Engineer: The target is a CHAP domain-containing protein from Pseudomonadota: MVNVDEFADELRANAGKISQRQCATYVRKALAAGGANTDAHPAEAKNYGSLLARNGYSIVPIDEPERFIPKKGDIVVFQPAKGGNKAGHIQGYDGKNWVSDFVQTGFWPGPVYRRERPSYVVYRP

The starting binder is a nanobody, numbered sequentially rather than by an antibody scheme: QVQLQESGGGLVQAGGSLRLSCAASGSISSFLAVGWYRQAPGKQREFVAISVYGQPAYAGSVKGRFTISRDNAKNTVYLQMNSLEPEDTAVYYCNVYDRTRQYWGQGTQVTVSA

In silico complex, binder last:
């Protein structure tokens, strides 16, 4: 299935310091580096659940993200936050940090998401 | 606590169709995802279909032949299986997710004869 070490290494290697509004592209490239089939991928991050499911990811139910203990290779797909990007957001866990097109400080990709707490689903390879 | 009960499995000839049903003991409109998995003898359980936030996705081997749907009024998830092949023979399990838990059905046997 997906090689979580290759996924995490690619994700970490490419991440910038700040968001470039390209989270889906960066996570998709890391998925491909880990061996995922990314053909016919969705355009927007919020729709990536289908791509993850067909690559063998399972949903991980959680109730409190602040207490969630992620594992390397975990992916979170967010629906759009009010006042945020309509495409939603996607991030992967590299073993130390949640990473998208940038290295995040926590589970929520920024203050808009932390305040609005939009729906999300956690996937595990 | 949600309980799931599958039905609709059975024996069918290749090229035939079946519709699997998965009745939930609660409102399925609150679930983030509903799905179907299958396990053939001697193989690992594999993904068949899922609907996450109402967006369906299918395994490549069933895309175009299988359709997942739900009827919120009946609290039921469906898998319509068309153009069945012997390789589709398996026990089929339904699965639902809420924010804190996932639930599995008991499985229903589907057997496709040549």
């Amino acid at each position: 299935m997906v090689n979580v070490d290759e996924f995490a290494d690619e994700l970490r290697a490419n991440a910038g310091k700040i968001s470039q509004r390209q989270c889906a592209t960066y996570v998709r490239k890391a998925l491909a580096a880990g061996g995922a089939n990314t053909d016919a991928h969705p355009a927007e991050a919020k729709n990536y659940g289908s791509l993850l499911a067909r690559n063998g990811y399972s949903i991980v139910p959680i109730d409190e993200p602040e207490r969630f203990i992620p594992k390397k290779g975990d992916i979170v797909v967010f629906q759009p936050a009010k006042g945020g990007n309509k495409a939603g957001h996607i991030q992967g866990y590299d073993g130390k940090n949640w990473v998208s097109d940038f290295v995040q400080t926590g589970f929520w990709p920024g203050p808009v998401y932390r305040r609005e707490r939009p729906s999300y689903v956690v996937y595990r390879p | 606590q949600v309980q799931l009960q599958e039905s609709g499995g059975g024996l069918v000839q290749a090229g035939g169709s079946l519709r699997l049903s998965c009745a939930a003991s609660g409102s399925i409109s609150s679930f983030l995802a509903v799905g179907w998995y299958r396990q053939a003898p001697g193989k690992q359980r594999e993904f068949v279909a899922i609907s996450v936030y109402g967006q369906p996705a299918y395994a490549g081997s069933v895309k175009g032949r299988f359709t997942i749907s739900r009827d919120n009024a009946k609290n039921t998830v469906y898998l319509q299986m068309n153009s069945l092949e012997p390789e589709d023979t398996a026990v089929y399990y339904c699965n639902v997710y809420d924010r804190t838990r996932q639930y599995w059905g008991q499985g229903t046997q589907v057997t496709v004869s040549a």

How does it sit?

Analyst: Every structure and outcome here is a computed prediction, with no laboratory measurement behind it. In the binder's CDR2, Tyr53 packs against target Gln79, Ser119 and Val121 and hydrogen-bonds to the backbone of Tyr120. Binder Gln55 meets target Asn47, while Ala57 and framework Phe47 rest on a target helix, at Ser50 and Ala53 respectively.

CDR3 follows a target loop: Tyr97 lies against Ile59, Gln102 against Pro61 and Thr100 against Asp63, and Arg99 forms a backbone-to-backbone hydrogen bond with Ile62.

Engineer: What does D98T do in CDR3?

Analyst: It is predicted to strengthen binding and becomes the reference, the best design so far, on which further edits build. Asp98 only grazes target Pro61, and threonine makes no consistent contact, so contacts don't explain the gain. Removing a negative charge near target Asp63 might help.

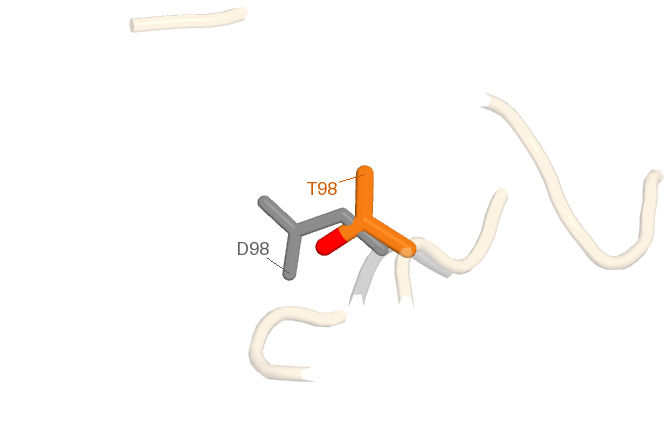
D98T, with no target residue near enough to draw; close-ups show old side chains in gray, new ones in orange and target residues in blue. These views use one predicted model apiece and draw its polar contacts as dashes; a bond that most other predictions lack is treated as absent in the text.

Engineer: And T100H, in the same loop?

Analyst: Predicted affinity falls, so the reference keeps threonine. There, Thr100 lightly touches target Pro61, Ile62 and Asp63; with histidine, the binder has no reliable placement. A ring may be too bulky beside this loop.

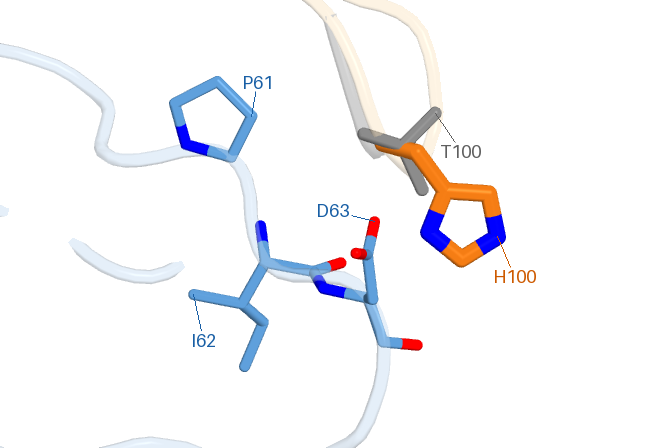
T100H beside target Pro61, Ile62 and Asp63.

Engineer: How does I50P+Y58K fare in CDR2?

Analyst: The modelled interface deteriorates sharply, and both edits are dropped. Binder Ile50 brushes target Ala53 and Ile59, and Tyr58 brushes Arg54, but the variant's position is uncertain. Proline could distort the backbone, or lysine could repel that arginine.

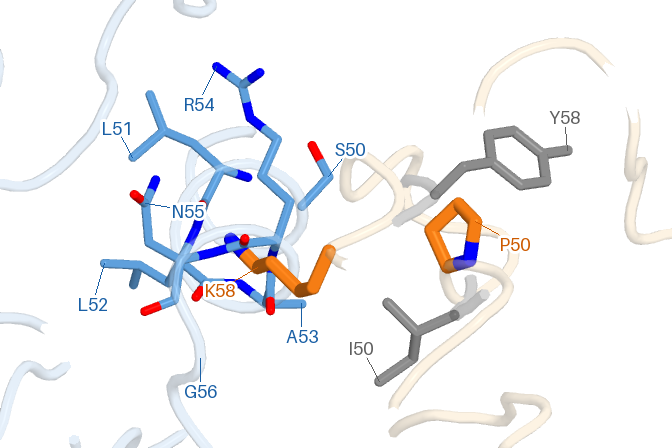
I50P+Y58K laid onto the earlier pose, with target Ser50 through Gly56.

Engineer: What about Q55H+Y97K, spanning CDR2 and CDR3?

Analyst: That pair is computed to be strongly unfavorable, leaving the reference unchanged. Binder Gln55 skims target Asn47 and Ser50, and Tyr97 packs on Ile59; afterward, no dependable pose emerges. A charged lysine probably suits that hydrophobic neighbor poorly, though histidine may contribute.

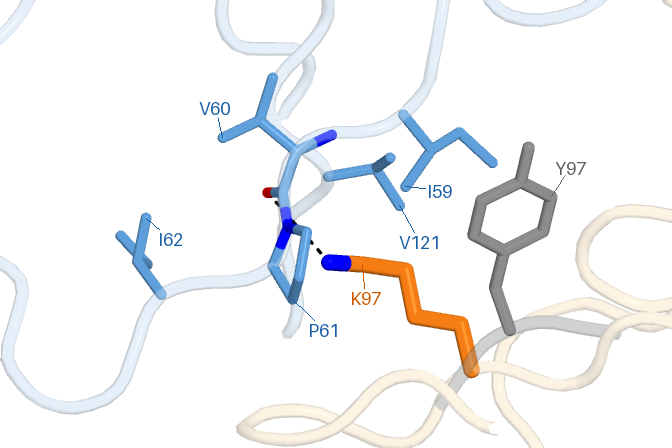
Y97K with target Ile59 through Ile62 and Val121.

Engineer: And Y97L+T100M, both in CDR3?

Analyst: Predicted affinity falls steeply, and neither is kept. Tyrosine's packing on target Ile59 and threonine's light loop contacts give way to an unresolved placement. Leucine is hydrophobic but lacks the flat ring, and methionine is much longer than threonine; either could matter.

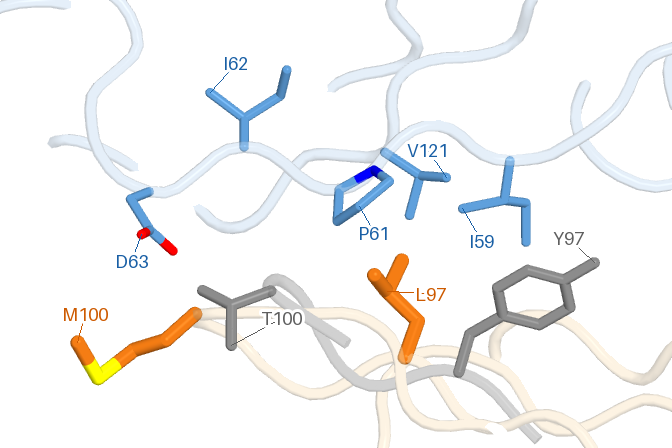
Y97L+T100M near target Ile59, Pro61, Ile62, Asp63 and Val121.

Engineer: What happens with V52I in CDR2?

Analyst: The modelled interface improves greatly, making this the reference. Valine hardly reaches target Gly49 and Tyr123, whereas isoleucine packs against both and Ile59. Its extra carbon plausibly fills the space left by glycine's missing side chain. Binder Thr100 also settles against target Ile62, although framework Phe47 loses its packing on target Ala53.

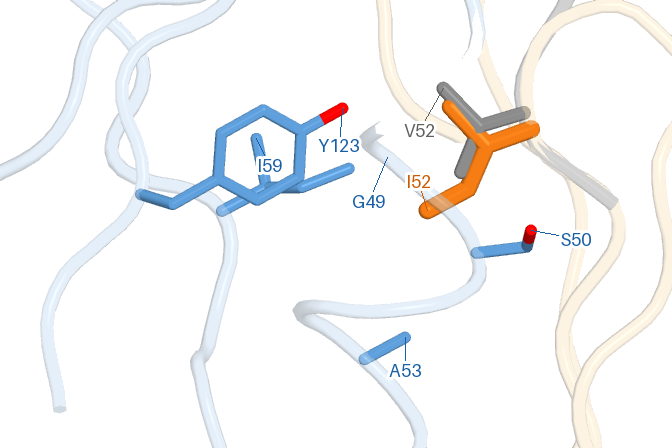
V52I among target Gly49, Ser50, Ala53, Ile59 and Tyr123.

Engineer: How about P56Q+A57W, further along CDR2?

Analyst: It is predicted to weaken binding severely and is set aside. In the reference, Pro56 grazes target Ser50 and Ala57 sits against it; the variant cannot be placed with confidence. Tryptophan may crowd the helix, and losing proline may loosen the binder's loop.

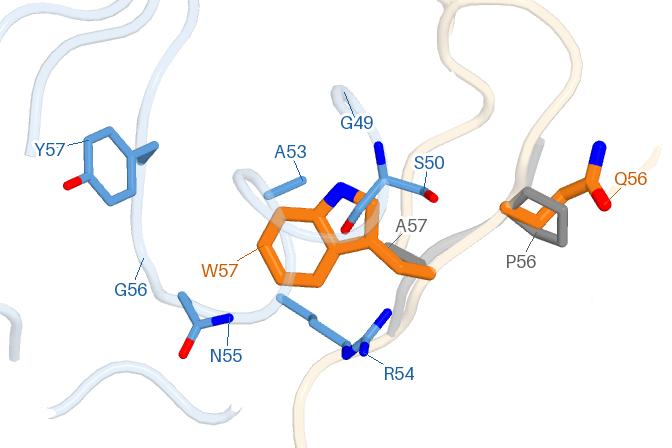
P56Q+A57W laid onto the earlier pose, with target Gly49, Ser50 and Ala53 through Tyr57.

Engineer: And P56S alone?

Analyst: This is computed to be unfavorable, so proline stays. Both residues just brush target Ser50, but binder Ile52 loses its packing on target Ile59. Proline's constrained backbone may help by positioning its neighbors.

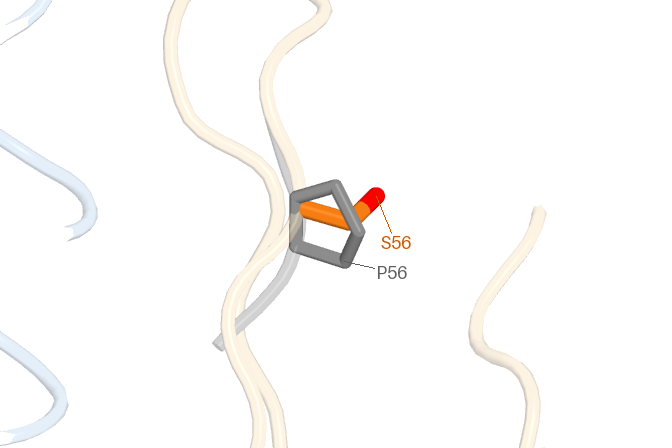
P56S, with no target residue close enough to draw.

Engineer: What comes of Q55I+T100S?

Analyst: Predicted affinity rises, and the pair enters the reference. Ile55 packs on target Asn47, which glutamine only skimmed. Ser100 rests against target Asp63, whereas threonine rested against Ile62, and binder Gln102 regains packing on target Pro61. Firmer CDR2 packing or a smaller polar residue in CDR3 could be responsible; their shares are unknown.

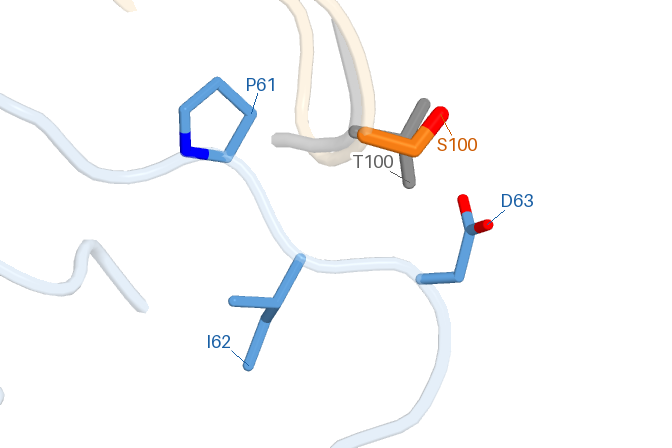
T100S beside target Pro61, Ile62 and Asp63.

Engineer: What does A57D do in CDR2?

Analyst: The modelled interface deteriorates badly, so alanine remains. Its methyl group fits against target Ser50, while aspartate leaves the pose in doubt. A larger, charged group is probably hard to accommodate so close to the helix.

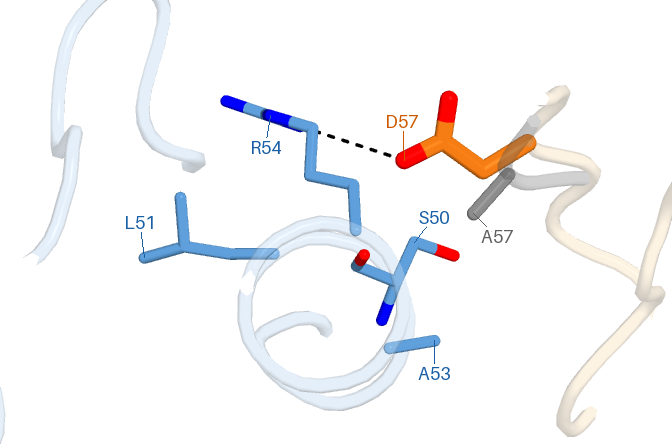
A57D near target Ser50, Leu51, Ala53 and Arg54.

Engineer: And A57V+Y58V?

Analyst: Together they are predicted to weaken binding greatly, and the reference stands. Val57 still packs on target Ser50, but Val58 loses tyrosine's faint touch on Arg54. Binder Ile55 also loses packing on target Asn47, and binder Arg99 loses hydrogen bonds to the backbones of target Ile62 and Asp63. Such scattered losses suggest the binder shifts, through either edit.

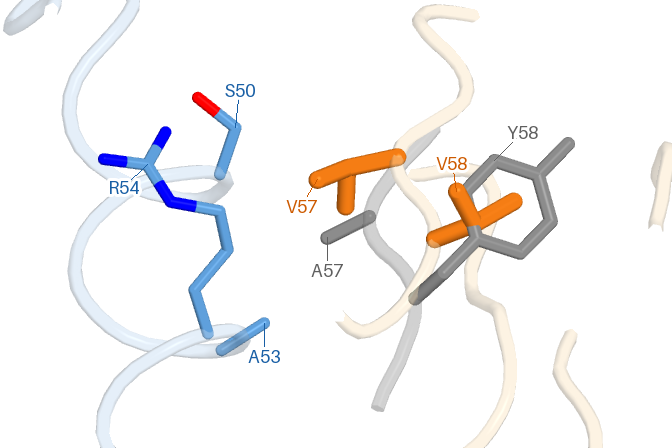
A57V+Y58V with target Ser50, Ala53 and Arg54.

Engineer: Back in CDR3, what about Y97L+S100W?

Analyst: It is computed to be highly unfavorable and goes no further. Tyr97 packs on target Ile59 and Ser100 on Asp63, but no trustworthy arrangement appears once they change. As before, losing the ring at 97 accompanies added bulk at 100, so the causes stay entangled.

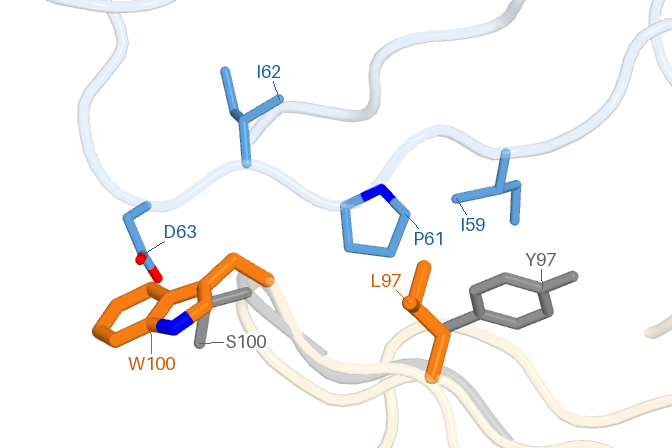
Y97L+S100W laid onto the earlier pose, with target Ile59, Pro61, Ile62 and Asp63.

Engineer: How does I52L fare in CDR2?

Analyst: Predicted affinity falls a long way, and isoleucine is retained. It nestles among target Gly49, Ile59 and Tyr123, whereas leucine yields no convincing pose. The two are isomers, so shape likely matters: isoleucine branches next to the backbone, like valine, and leucine one carbon further out.

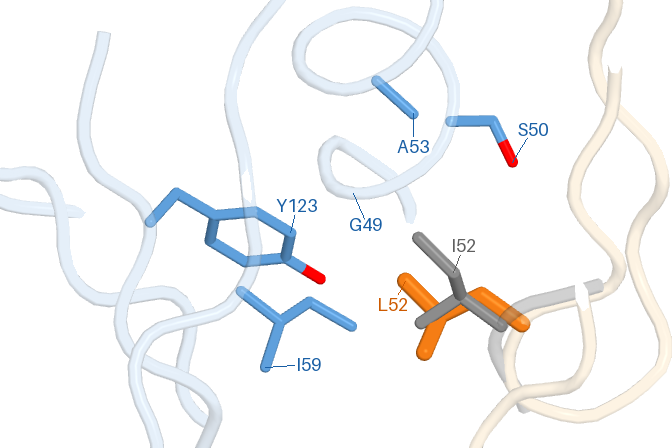
I52L among target Gly49, Ser50, Ala53, Ile59 and Tyr123.

Engineer: And nearby I50M?

Analyst: The modelled interface deteriorates, so the reference holds. Methionine packs on target Ile59, where isoleucine only brushes Ile59 and Ala53. That closer contact doesn't explain the result; perhaps the stiffer isoleucine supports the binder's own structure better.

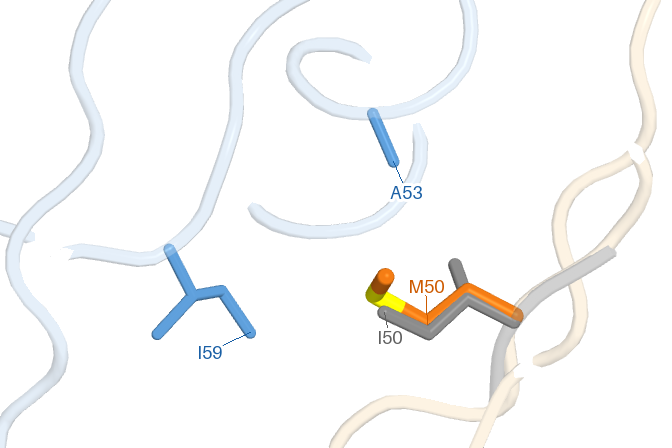
I50M near target Ala53 and Ile59.

Engineer: What about Y53D, also in CDR2?

Analyst: It is predicted to weaken binding dramatically and is discarded. Aspartate preserves the hydrogen bond that the reference's tyrosine makes to target Ser119, but loses the packing on Gln79 and Val121. Binder Arg99 also loses its bonds to the target backbone at Ile62 and Asp63. The ring's broad surface seems to provide what a hydrogen bond alone cannot.

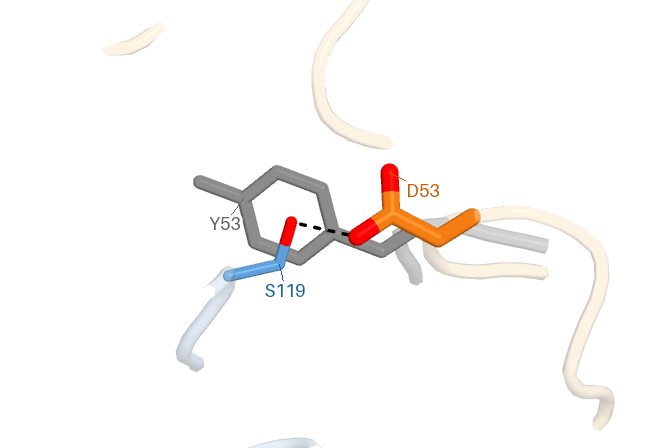
Y53D beside target Ser119, with the old binder laid onto the new pose.

Engineer: What happens with L32I+R99G, in CDR1 and CDR3?

Analyst: The combination is computed to be favorable and becomes the reference. Ile32 packs on target Val121, as leucine does. Gly99 merely grazes target Ile62, giving up arginine's hydrogen bonds there and at Asp63, and binder Ser100 loses its packing on Asp63. However, binder Tyr97 gains target Pro61 and Val121. Glycine's flexibility or isoleucine's shape may let that ring settle further in.

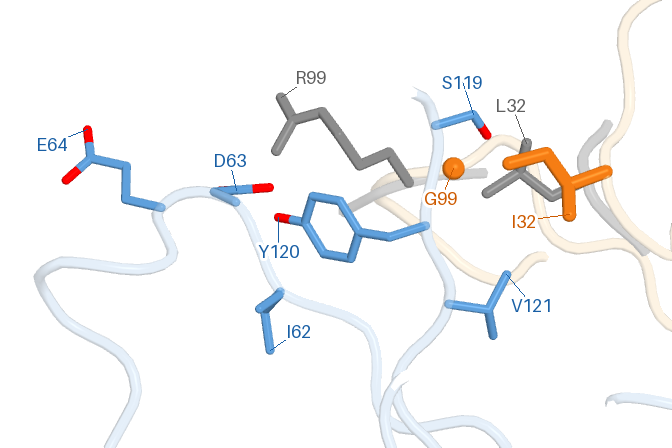
L32I+R99G with target Ile62 through Glu64 and Ser119 through Val121.

Engineer: And Y53I+P56L in CDR2?

Analyst: Predicted affinity falls drastically, and neither edit carries forward. Tyrosine's contacts with target Gln79, Val121 and Ser119 and proline's slight touch on Ser50 give way to an uncertain pose. Both positions also suffer when changed singly, so either edit could contribute.

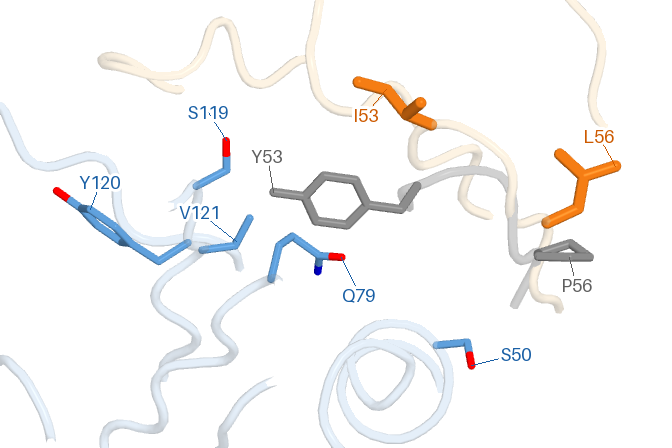
Y53I+P56L with target Ser50, Gln79 and Ser119 through Val121.

Engineer: Which design is best overall?

Analyst: The one carrying L32I+V52I+Q55I+D98T+R99G+T100S, with a confidently modelled interface and predicted binding far stronger than at the start: QVQLQESGGGLVQAGGSLRLSCAASGSISSFIAVGWYRQAPGKQREFVAISIYGIPAYAGSVKGRFTISRDNAKNTVYLQMNSLEPEDTAVYYCNVYTGSRQYWGQGTQVTVSA

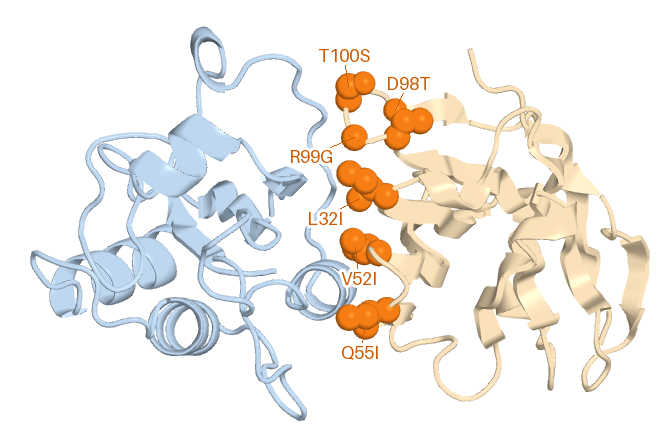
The final complex, with the target pale blue, the binder pale orange and side chains differing from the start as orange spheres.

Engineer: So what does this target want from a binder?

Analyst: The predictions favor closely fitted, largely hydrophobic packing. The clearest preference is isoleucine at binder position 52, against target Gly49 and Tyr123. Binder Tyr53 covers target Gln79 and Val121 while hydrogen-bonding to Ser119. Binder Tyr97 spans target Ile59, Pro61 and Val121, though its ring is never replaced in isolation.

Around these, binder Ile32 meets target Val121, Phe47 again meets Ala53, and Gln102 meets Pro61. Binder Ile55 packs on target Asn47 and Ser50, with a backbone hydrogen bond to the latter. The predictions also favor small Ala57 against that serine, Ile50 and Pro56 as likely supports, and compact, uncharged residues at binder positions 98 to 100, though glycine and serine there arrive only in pairs with other edits.

They disfavor leucine at binder position 52, aspartate at 53 or 57, replacing Pro56, and probably bulk at 57 or 100.